A phenylalanine sits midway along a helix of the target, a cyclic nucleotide-binding domain-containing protein, within a nonpolar stripe bordered by charged side chains. A 64-residue minibinder lays two helices against this stripe.

Target: MALDDDILILSSVKLFQGFTQEQLRLLAFGAETTVLQADHKLYREDDVADSAYIVVSGLITLYRELGGERVPIGTAGPGTMLSELALIADTNRLTSASAAVDSEVIRLSRKMFHRILEEYPEIAVLLHERILEEFQQMIARIEELAPRFTG

Starting binder: MDEEEIEEIEELIEIAEQFFKSSDALRKRIDGEDDDEEDKFSDLVREWENIKAAMKLYGIFEKK

The two are predicted to dock like this:
């Protein structure tokens, strides 16, 4: 895949909105493209996540395993990012992921992303503001649902 | 509360914990540059701690 195509895909990712073309080019340069055969397991639920993936083509199935059964959670098509918070902090995979069909993904490692944060420290401020807003929204959503679901 | 509702709450809590960890990591990176600033993060951590305590009382925050 050409570098310009990677930059275009990266520019559509929510986490990277507001990044300059120079910053997106650096991300694209550090990225690793991988081709997955159908049924290839990309990662397992509860694995330590040291990277995020962006779907370039194909389809990734997300699922959990409950009582020995696979429970589908969703799918990820082109342009979808998986485990994006793994770029920032030690987190675990929330679901398992496998290729439903032959697919192509971009892998971005936390180690590489932290080098970008060293070069462009203003990104950390930008991301902190966004992630803090999301955290607040998650808290509000849980507070709305919790008394209702506990009964 | 049915099994589906419990699963939804547990999923939201897991996601929120990842947002907390990410916010915490970014704050620590920034604080090396901006000591003594009041921030919204401390207020949200307090609120998050209260939510987790409440969930423990309802048995939602159990792990196997």
């Amino acid at each position: 895949m050409a570098l310009d195509d990677d930059i275009l895909i990266l520019s559509s990712v929510k986490l990277f909105q507001g990044f300059t073309q120079e910053q997106l080019r650096l991300l694209a340069f550090g990225a690793e493209t991988t081709v997955l055969q159908a049924d290839h397991k990309l990662y397992r639920e509860d694995d330590v996540a040291d990277s995020a993936y962006i779907v370039v083509s194909g389809l990734i199935t997300l699922y959990r395993e409950l009582g020995g059964e696979r429970v589908p959670i969703g799918t990820a098509g082109p342009g979808t990012m998986l485990s994006e918070l793994a770029l920032i902090a030690d987190t675990n995979r929330l679901t398992s992921a496998s290729a439903a069909v032959d697919s192509e993904v971009i892998r971005l490692s936390r180690k590489m992303f932290h080098r970008i944060l060293e070069e462009y420290p203003e990104i950390a401020v930008l991301l902190h503001e966004r992630i803090l807003e999301e955290f607040q929204q998650m808290i509000a959503r849980i507070e709305e649902l919790a008394p209702r679901f506990t009964g | 509360m049915d099994e589906e509702e419990i699963e939804e709450i547990e999923e939201l809590i897991e996601i929120a914990e990842q947002f907390f960890k990410s916010s915490d990591a970014l704050r620590k990176r920034i604080d090396g540059e901006d000591d003594d600033e009041e921030d919204k993060f401390s207020d949200l951590v307090r609120e998050w701690e209260n939510i987790k305590a409440a969930m423990k009382l309802y048995g939602i925050f159990e792990k196997k």

That phenylalanine is F135. All structures and binding effects here come from computation, not measurement. Each trial mutates the template, meaning the best binder so far. Residues numbered up to 60 in this text are the binder's, and higher numbers are the target's.

## Trial 1: F19R

Is the F19R variant predicted to outperform the starting binder?

Result: No, it underperforms badly. F19 lies against target L85, E134, F135 and M138, whereas the arginine variant has no reliable placement. A charge is probably costly in this largely nonpolar spot.

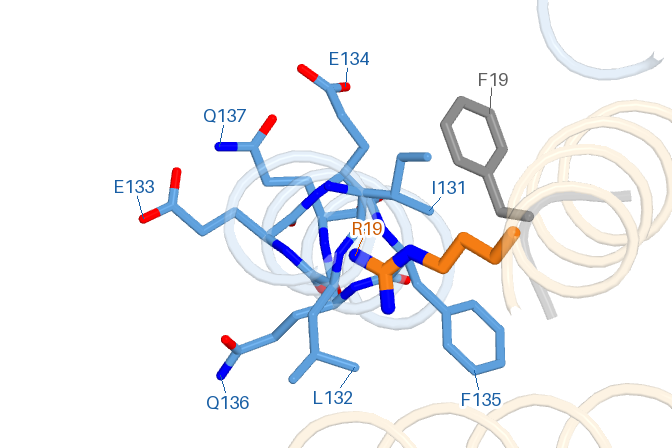
F19R overlaid on the earlier pose near E134 and F135, with the old side chain gray, the new one orange and target residues blue. Throughout, dashed lines are the polar contacts of just the one model drawn; the text follows the consensus of the predictions, so the two can differ.

## Trial 2: A16K, E33L, E47R

Do A16K, E33L and E47R make the modelled association less stable?

Result: Yes, it becomes less stable. R47 turns a like-charge pairing with target E143 into a salt bridge, and position 33 stays free of lasting contact. However, K16 presses on target F135, M138 and I139, where alanine only grazes the surface, and W48 loses F135 and I142. Crowding a charge into the stripe may outweigh the bridge.

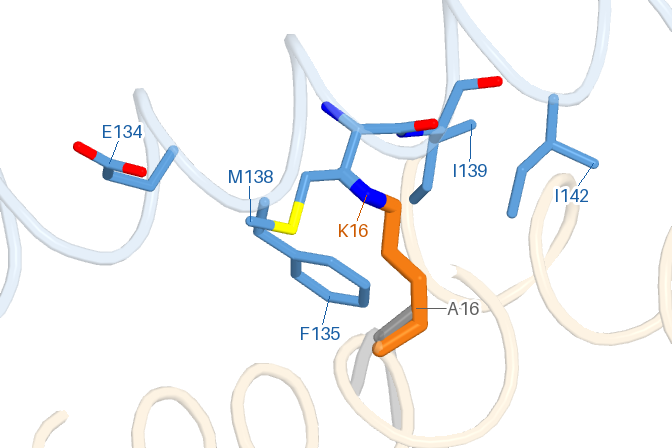
A16K beside target F135, M138 and I139.

## Trial 3: E47K

Is the E47K variant predicted to be a stronger binder?

Result: Yes, stronger, and it becomes the template. Lysine keeps the contact with target I139 and removes a negative charge beside E143. No salt bridge appears in this model, so relief of repulsion is the likely benefit.

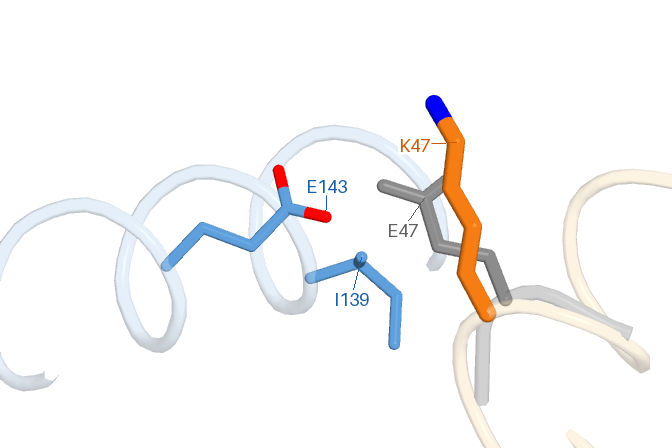
E47K beside target I139 and E143.

## Trial 4: E8K, Q18N, R27N

Is a variant with E8K, Q18N and R27N expected to outperform the template?

Result: No, they perform alike, and the template stays. K8 gives up a salt bridge to target R141 and contact with L145. N18 loses target L94 but still hydrogen-bonds to the N92 backbone, while position 27 still touches H128. The E8 bridge seems dispensable in this combination.

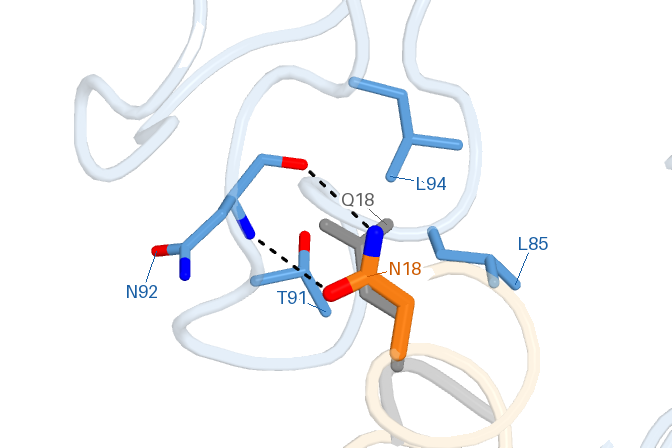
Q18N beside target T91, N92 and L94.

## Trial 5: I9M, F41A, Y58K

Do I9M, F41A and Y58K destabilize the computed complex?

Result: Yes, it is less stable. M9 reaches beyond target L145 to I142 and F149, and A41 still meets L132. K58 only brushes the target, whereas tyrosine rests on R148 and F149. Losing aromatic surface may be the cost, though no mutation is isolated.

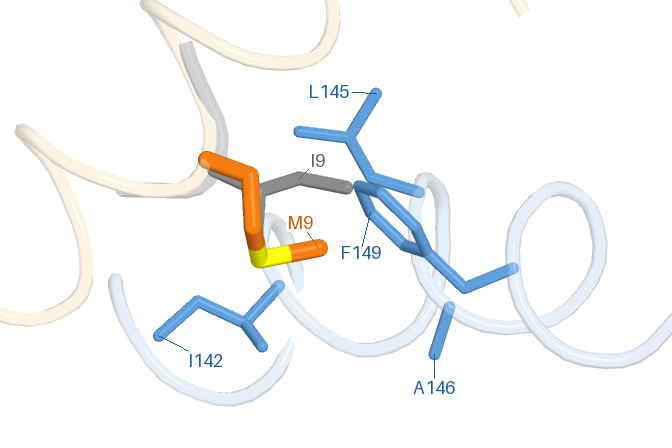
I9M beside target I142, L145 and F149.

## Trial 6: L12K

Does L12K give a stronger predicted binder?

Result: No, a much weaker one. L12 nestles against target R141 and I142. With lysine, the binder shifts, K12 meets I139 instead, and E14 loses its salt bridge to target R64. A positive charge probably suits neither the nonpolar stripe nor the neighboring arginine.

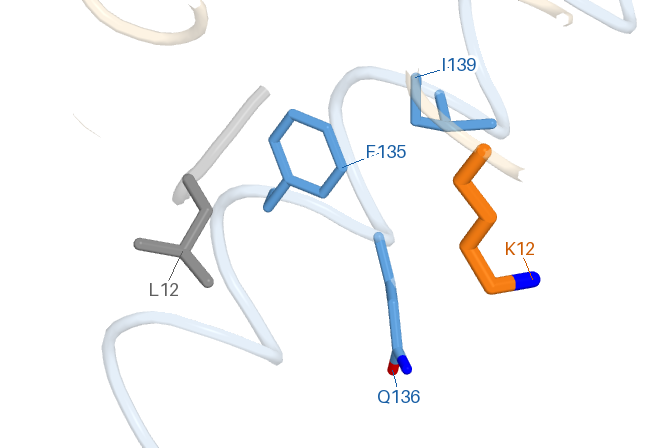
L12K near target F135, Q136 and I139, with the old binder overlaid on the new pose.

## Trial 7: A54Q

Does the A54Q variant outperform the template in predicted binding?

Result: No, they perform alike, so the template is unchanged. Alanine touches target F149, while glutamine finds no lasting partner. That small contact appears to matter little.

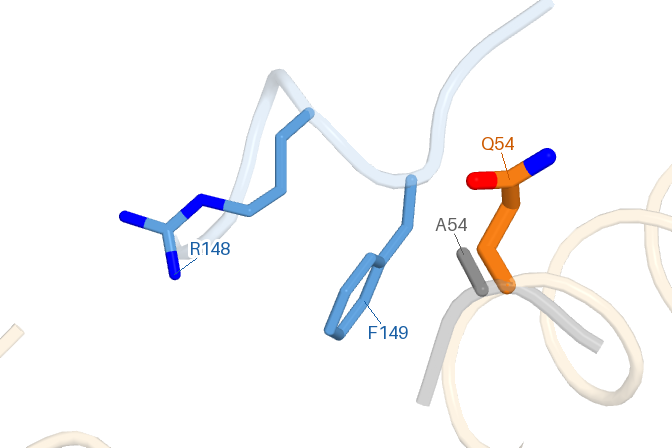
A54Q near target R148 and F149.

## Trial 8: L12R, F19Q

Do L12R and F19Q make the predicted association less stable?

Result: Yes, far less stable. No dependable binding arrangement emerges once L12, against target R141 and I142, and F19, against the patch around F135, are both replaced. The charge at 12 is a suspect, given L12K, but this trial cannot separate the mutations.

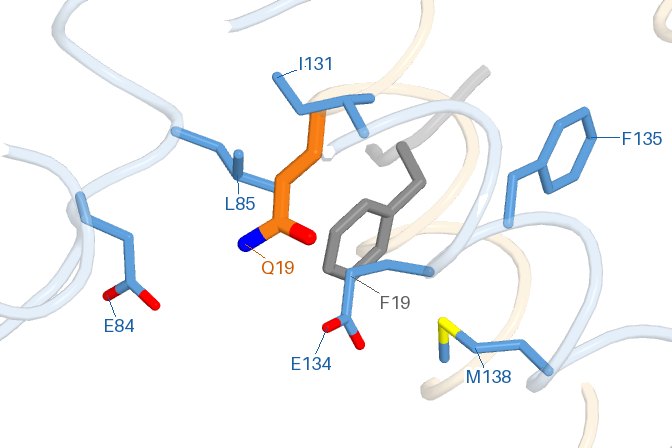
F19Q overlaid on the earlier pose near target L85, E134 and F135.

## Trial 9: F19Q, I51L, A54Q

Is a variant with F19Q, I51L and A54Q expected to bind more strongly?

Result: Yes, more strongly, and all three mutations enter the template. Q19 keeps target E134 and F135 but releases L85, I131 and M138. L51 keeps I142 and trades I139 for E143 and F149, which Q54 also touches. Elsewhere, L12 gains target M138 and K40 forms a salt bridge with E133. Repacking along the helix may explain the gain, but no single mutation can claim it.

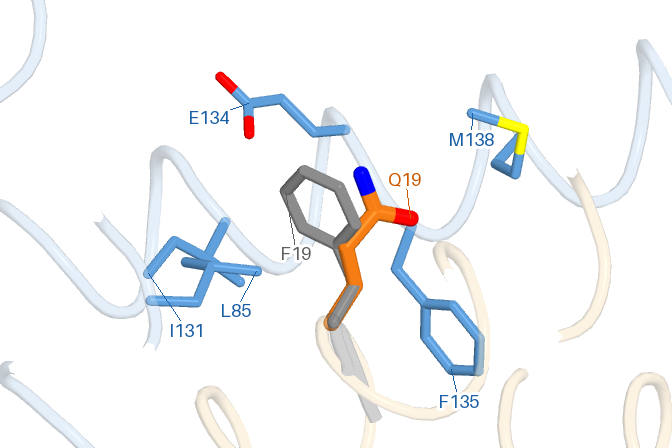
F19Q beside target I131, E134, F135 and M138.

## Trial 10: L12K

Is L12K predicted to improve on this new template?

Result: No, it underperforms severely. Leucine now contacts target M138, R141 and I142, and lysine leaves the binder without a credible placement. The apparent need for a nonpolar side chain holds in both backgrounds.

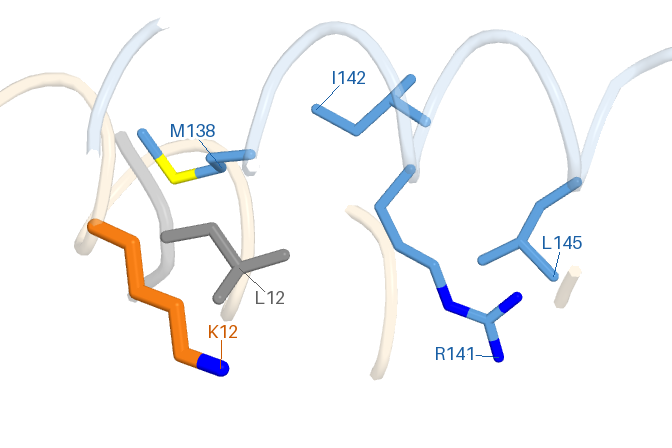
L12K with target M138, R141 and I142.

## Trial 11: Q19W, R27H, E37Y

Do Q19W, R27H and E37Y make the modelled complex less stable?

Result: Yes, much less stable. W19 adds target L85 and I131, H27 keeps H128, and Y37 leaves H128 to hydrogen-bond with E129. Meanwhile, A16 loses target F135 and M138, and S23 loses a hydrogen bond to H128. The bulky tryptophan may lift its neighbors away, although the other mutations could contribute.

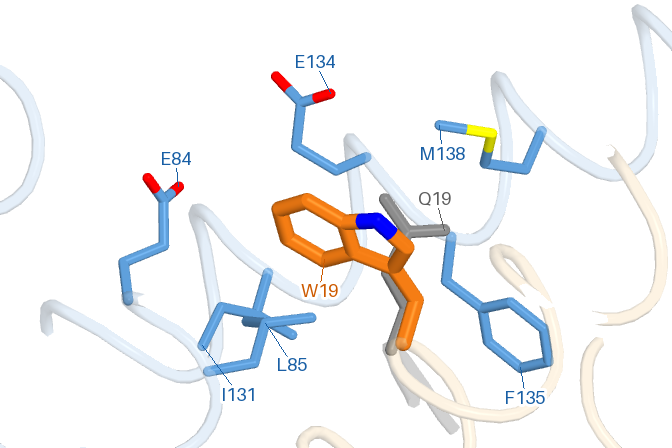
Q19W beside target L85, I131, E134 and F135.

## Trial 12: L12K, W48F

Do L12K and W48F strengthen predicted binding?

Result: No, it is far weaker, with no trustworthy model of the complex. In the template, L12 and W48 both meet target I142, and W48 also covers F135 and I139. L12K is very damaging alone, so the effect of the smaller ring remains unknown.

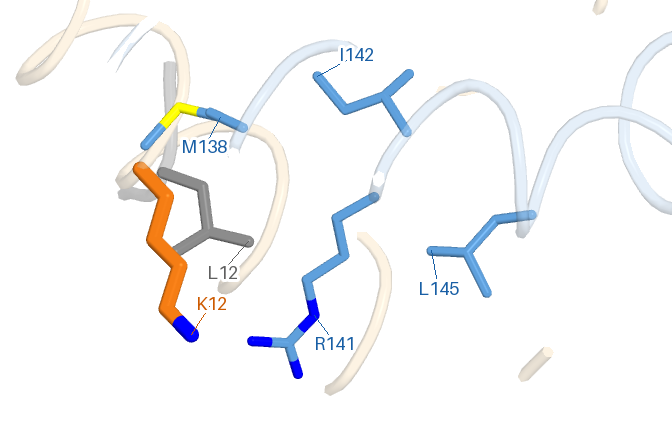
L12K with target M138, R141, I142 and L145.

## Trial 13: I15F, A16Y, M55P

Is a variant with I15F, A16Y and M55P expected to outperform the template?

Result: No, it falls far short and cannot be placed reliably. In the template, I15 and A16 fit against target M138, and M55 against I142 and F149. Large rings could overfill the first site, while proline could disrupt the binder's second helix.

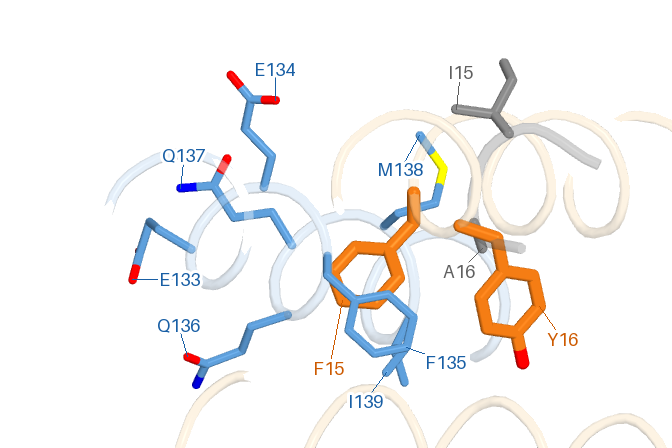
A16Y and I15F overlaid on the earlier pose near target F135, M138 and I139.

## Trial 14: L26F

Does L26F make the computed association less stable?

Result: Yes, far less stable. L26 sits among target I88, A124, L127 and H128, and the phenylalanine variant finds no convincing fit. Both side chains are nonpolar, so size or shape is the likely problem.

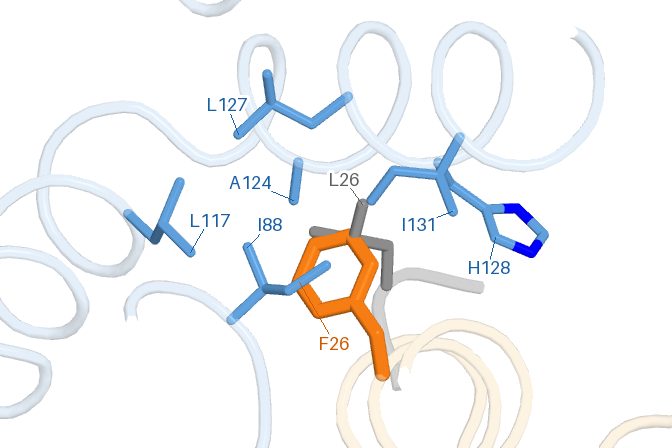
L26F with target I88, A124, L127 and H128.

## Trial 15: F20K

Is the F20K variant a stronger binder in the predictions?

Result: No, it binds about as well, and F20 stays. Both side chains touch target F135, and K21 gains a hydrogen bond to the target's D90 backbone as K40 loses its salt bridge. Lysine's carbon chain may substitute for the ring while its charge remains exposed.

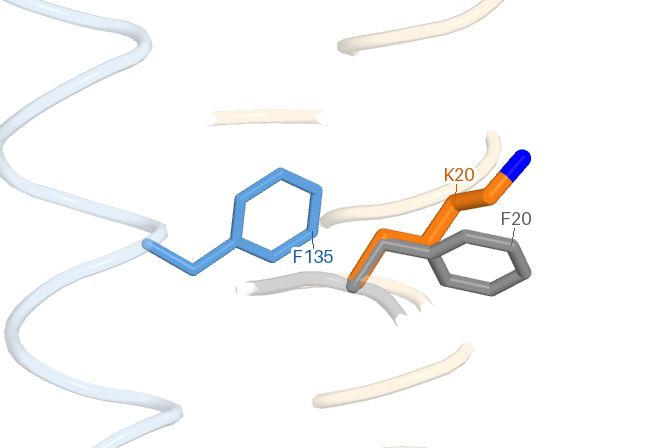
F20K beside target F135.

## Trial 16: Q19V, L51K

Is a variant with Q19V and L51K predicted to outperform the template?

Result: No, it underperforms by a wide margin. V19 exchanges target E134 for L85, I131 and M138, while K51 retains only E143, losing I142 and F149. Lost nonpolar packing at 51 is a plausible cause, but valine may share the blame.

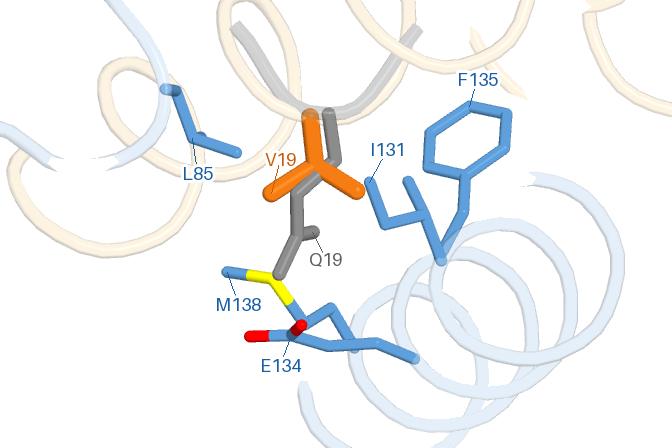
Q19V beside target L85, I131, F135 and M138.

## Trial 17: E37L, M55A

Do E37L and M55A make the modelled association less stable?

Result: No, it becomes more stable, and both join the template. L37 keeps target H128 and adds E129, while A55 keeps F149 but loses I142. K40 also gains a hydrogen bond to target Q136, and L44 reaches I139. Removing an acid near E129 may help, as may a closer fit of the second helix, but neither mutation is tested alone.

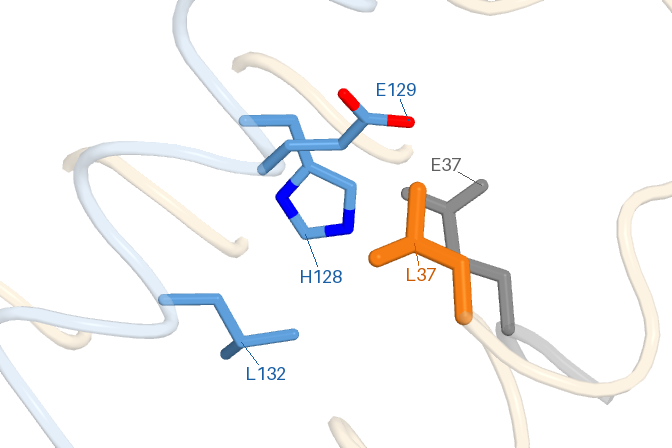
E37L beside target H128, E129 and L132.

## Trial 18: K40R

Is the K40R variant expected to be a stronger binder?

Result: No, it binds about as well, so K40 remains. Arginine preserves contact with target L132 and swaps the Q136 hydrogen bond for an E133 salt bridge, apparently an even exchange.

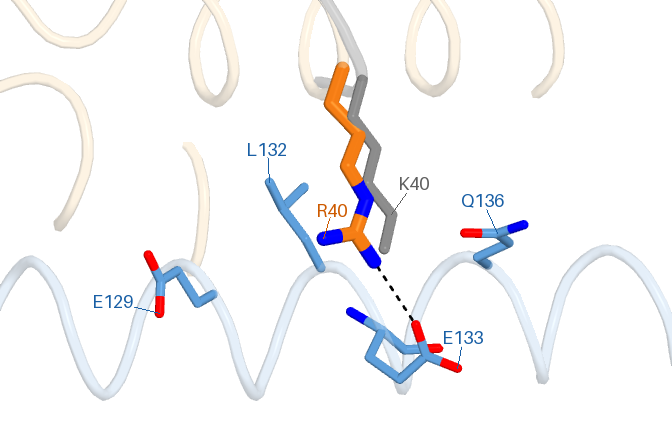
K40R beside target L132, E133 and Q136.

## Trial 19: Q18N

Does the Q18N variant outperform the template in computed binding?

Result: No, they perform alike, and Q18 stays. The shorter amide loses target L94 but retains T91 and the hydrogen bond to the N92 backbone, suggesting that either length serves.

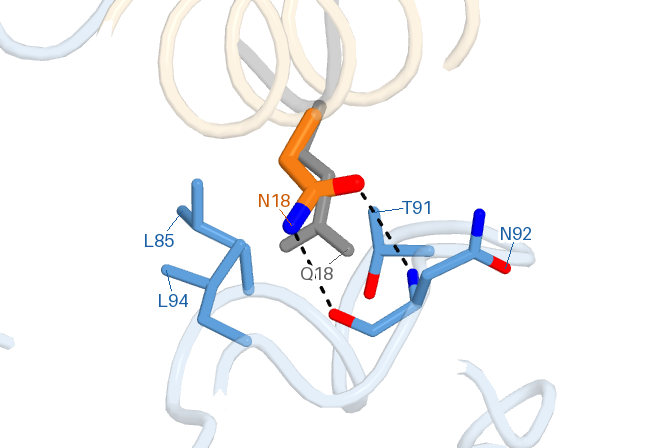
Q18N beside target T91, N92 and L94.

## The final design

The best design comes from trial 17 and is predicted to bind far better than the start. It carries F19Q, E37L, E47K, I51L, A54Q and M55A.

Final binder: MDEEEIEEIEELIEIAEQQFKSSDALRKRIDGEDDDLEDKFSDLVRKWENLKAQAKLYGIFEKK

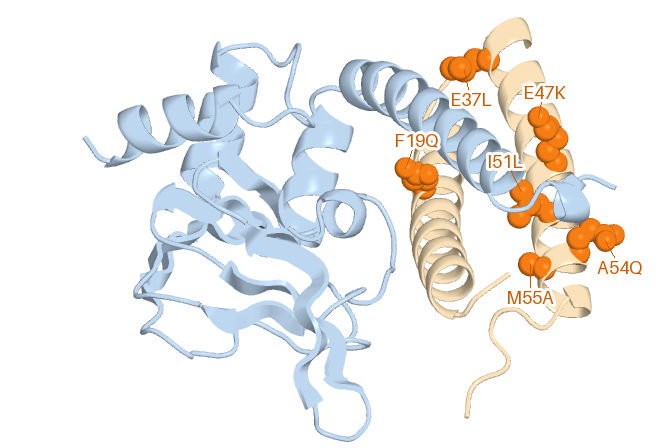
The final complex, with the target pale blue, the binder pale orange and side chains that differ from the start as orange spheres.

## What this target wants

The predictions favor well-fitted nonpolar side chains along the target's stripe. The clearest cases are binder L12, against M138, R141 and I142, and binder L26, among I88, A124, L127 and H128. On the binder's second helix, F41, L44, W48, L51 and Y58 cover the target from L132 to F149, though their individual contributions are untested.

Along the target's acidic border, they favor replacing binder glutamates: lysine at 47 near E143 and, together with M55A, leucine at 37 near E129. Binder position 19 accommodates phenylalanine or, alongside I51L and A54Q, glutamine. There is also freedom for either amide at 18, phenylalanine or lysine at 20, and lysine or arginine at 40.

The predictions argue against positive charge at binder position 12, arginine at 19 and phenylalanine at 26. Less directly, from combined mutations, they discourage large side chains at 16, lysine at 51 and proline at 55.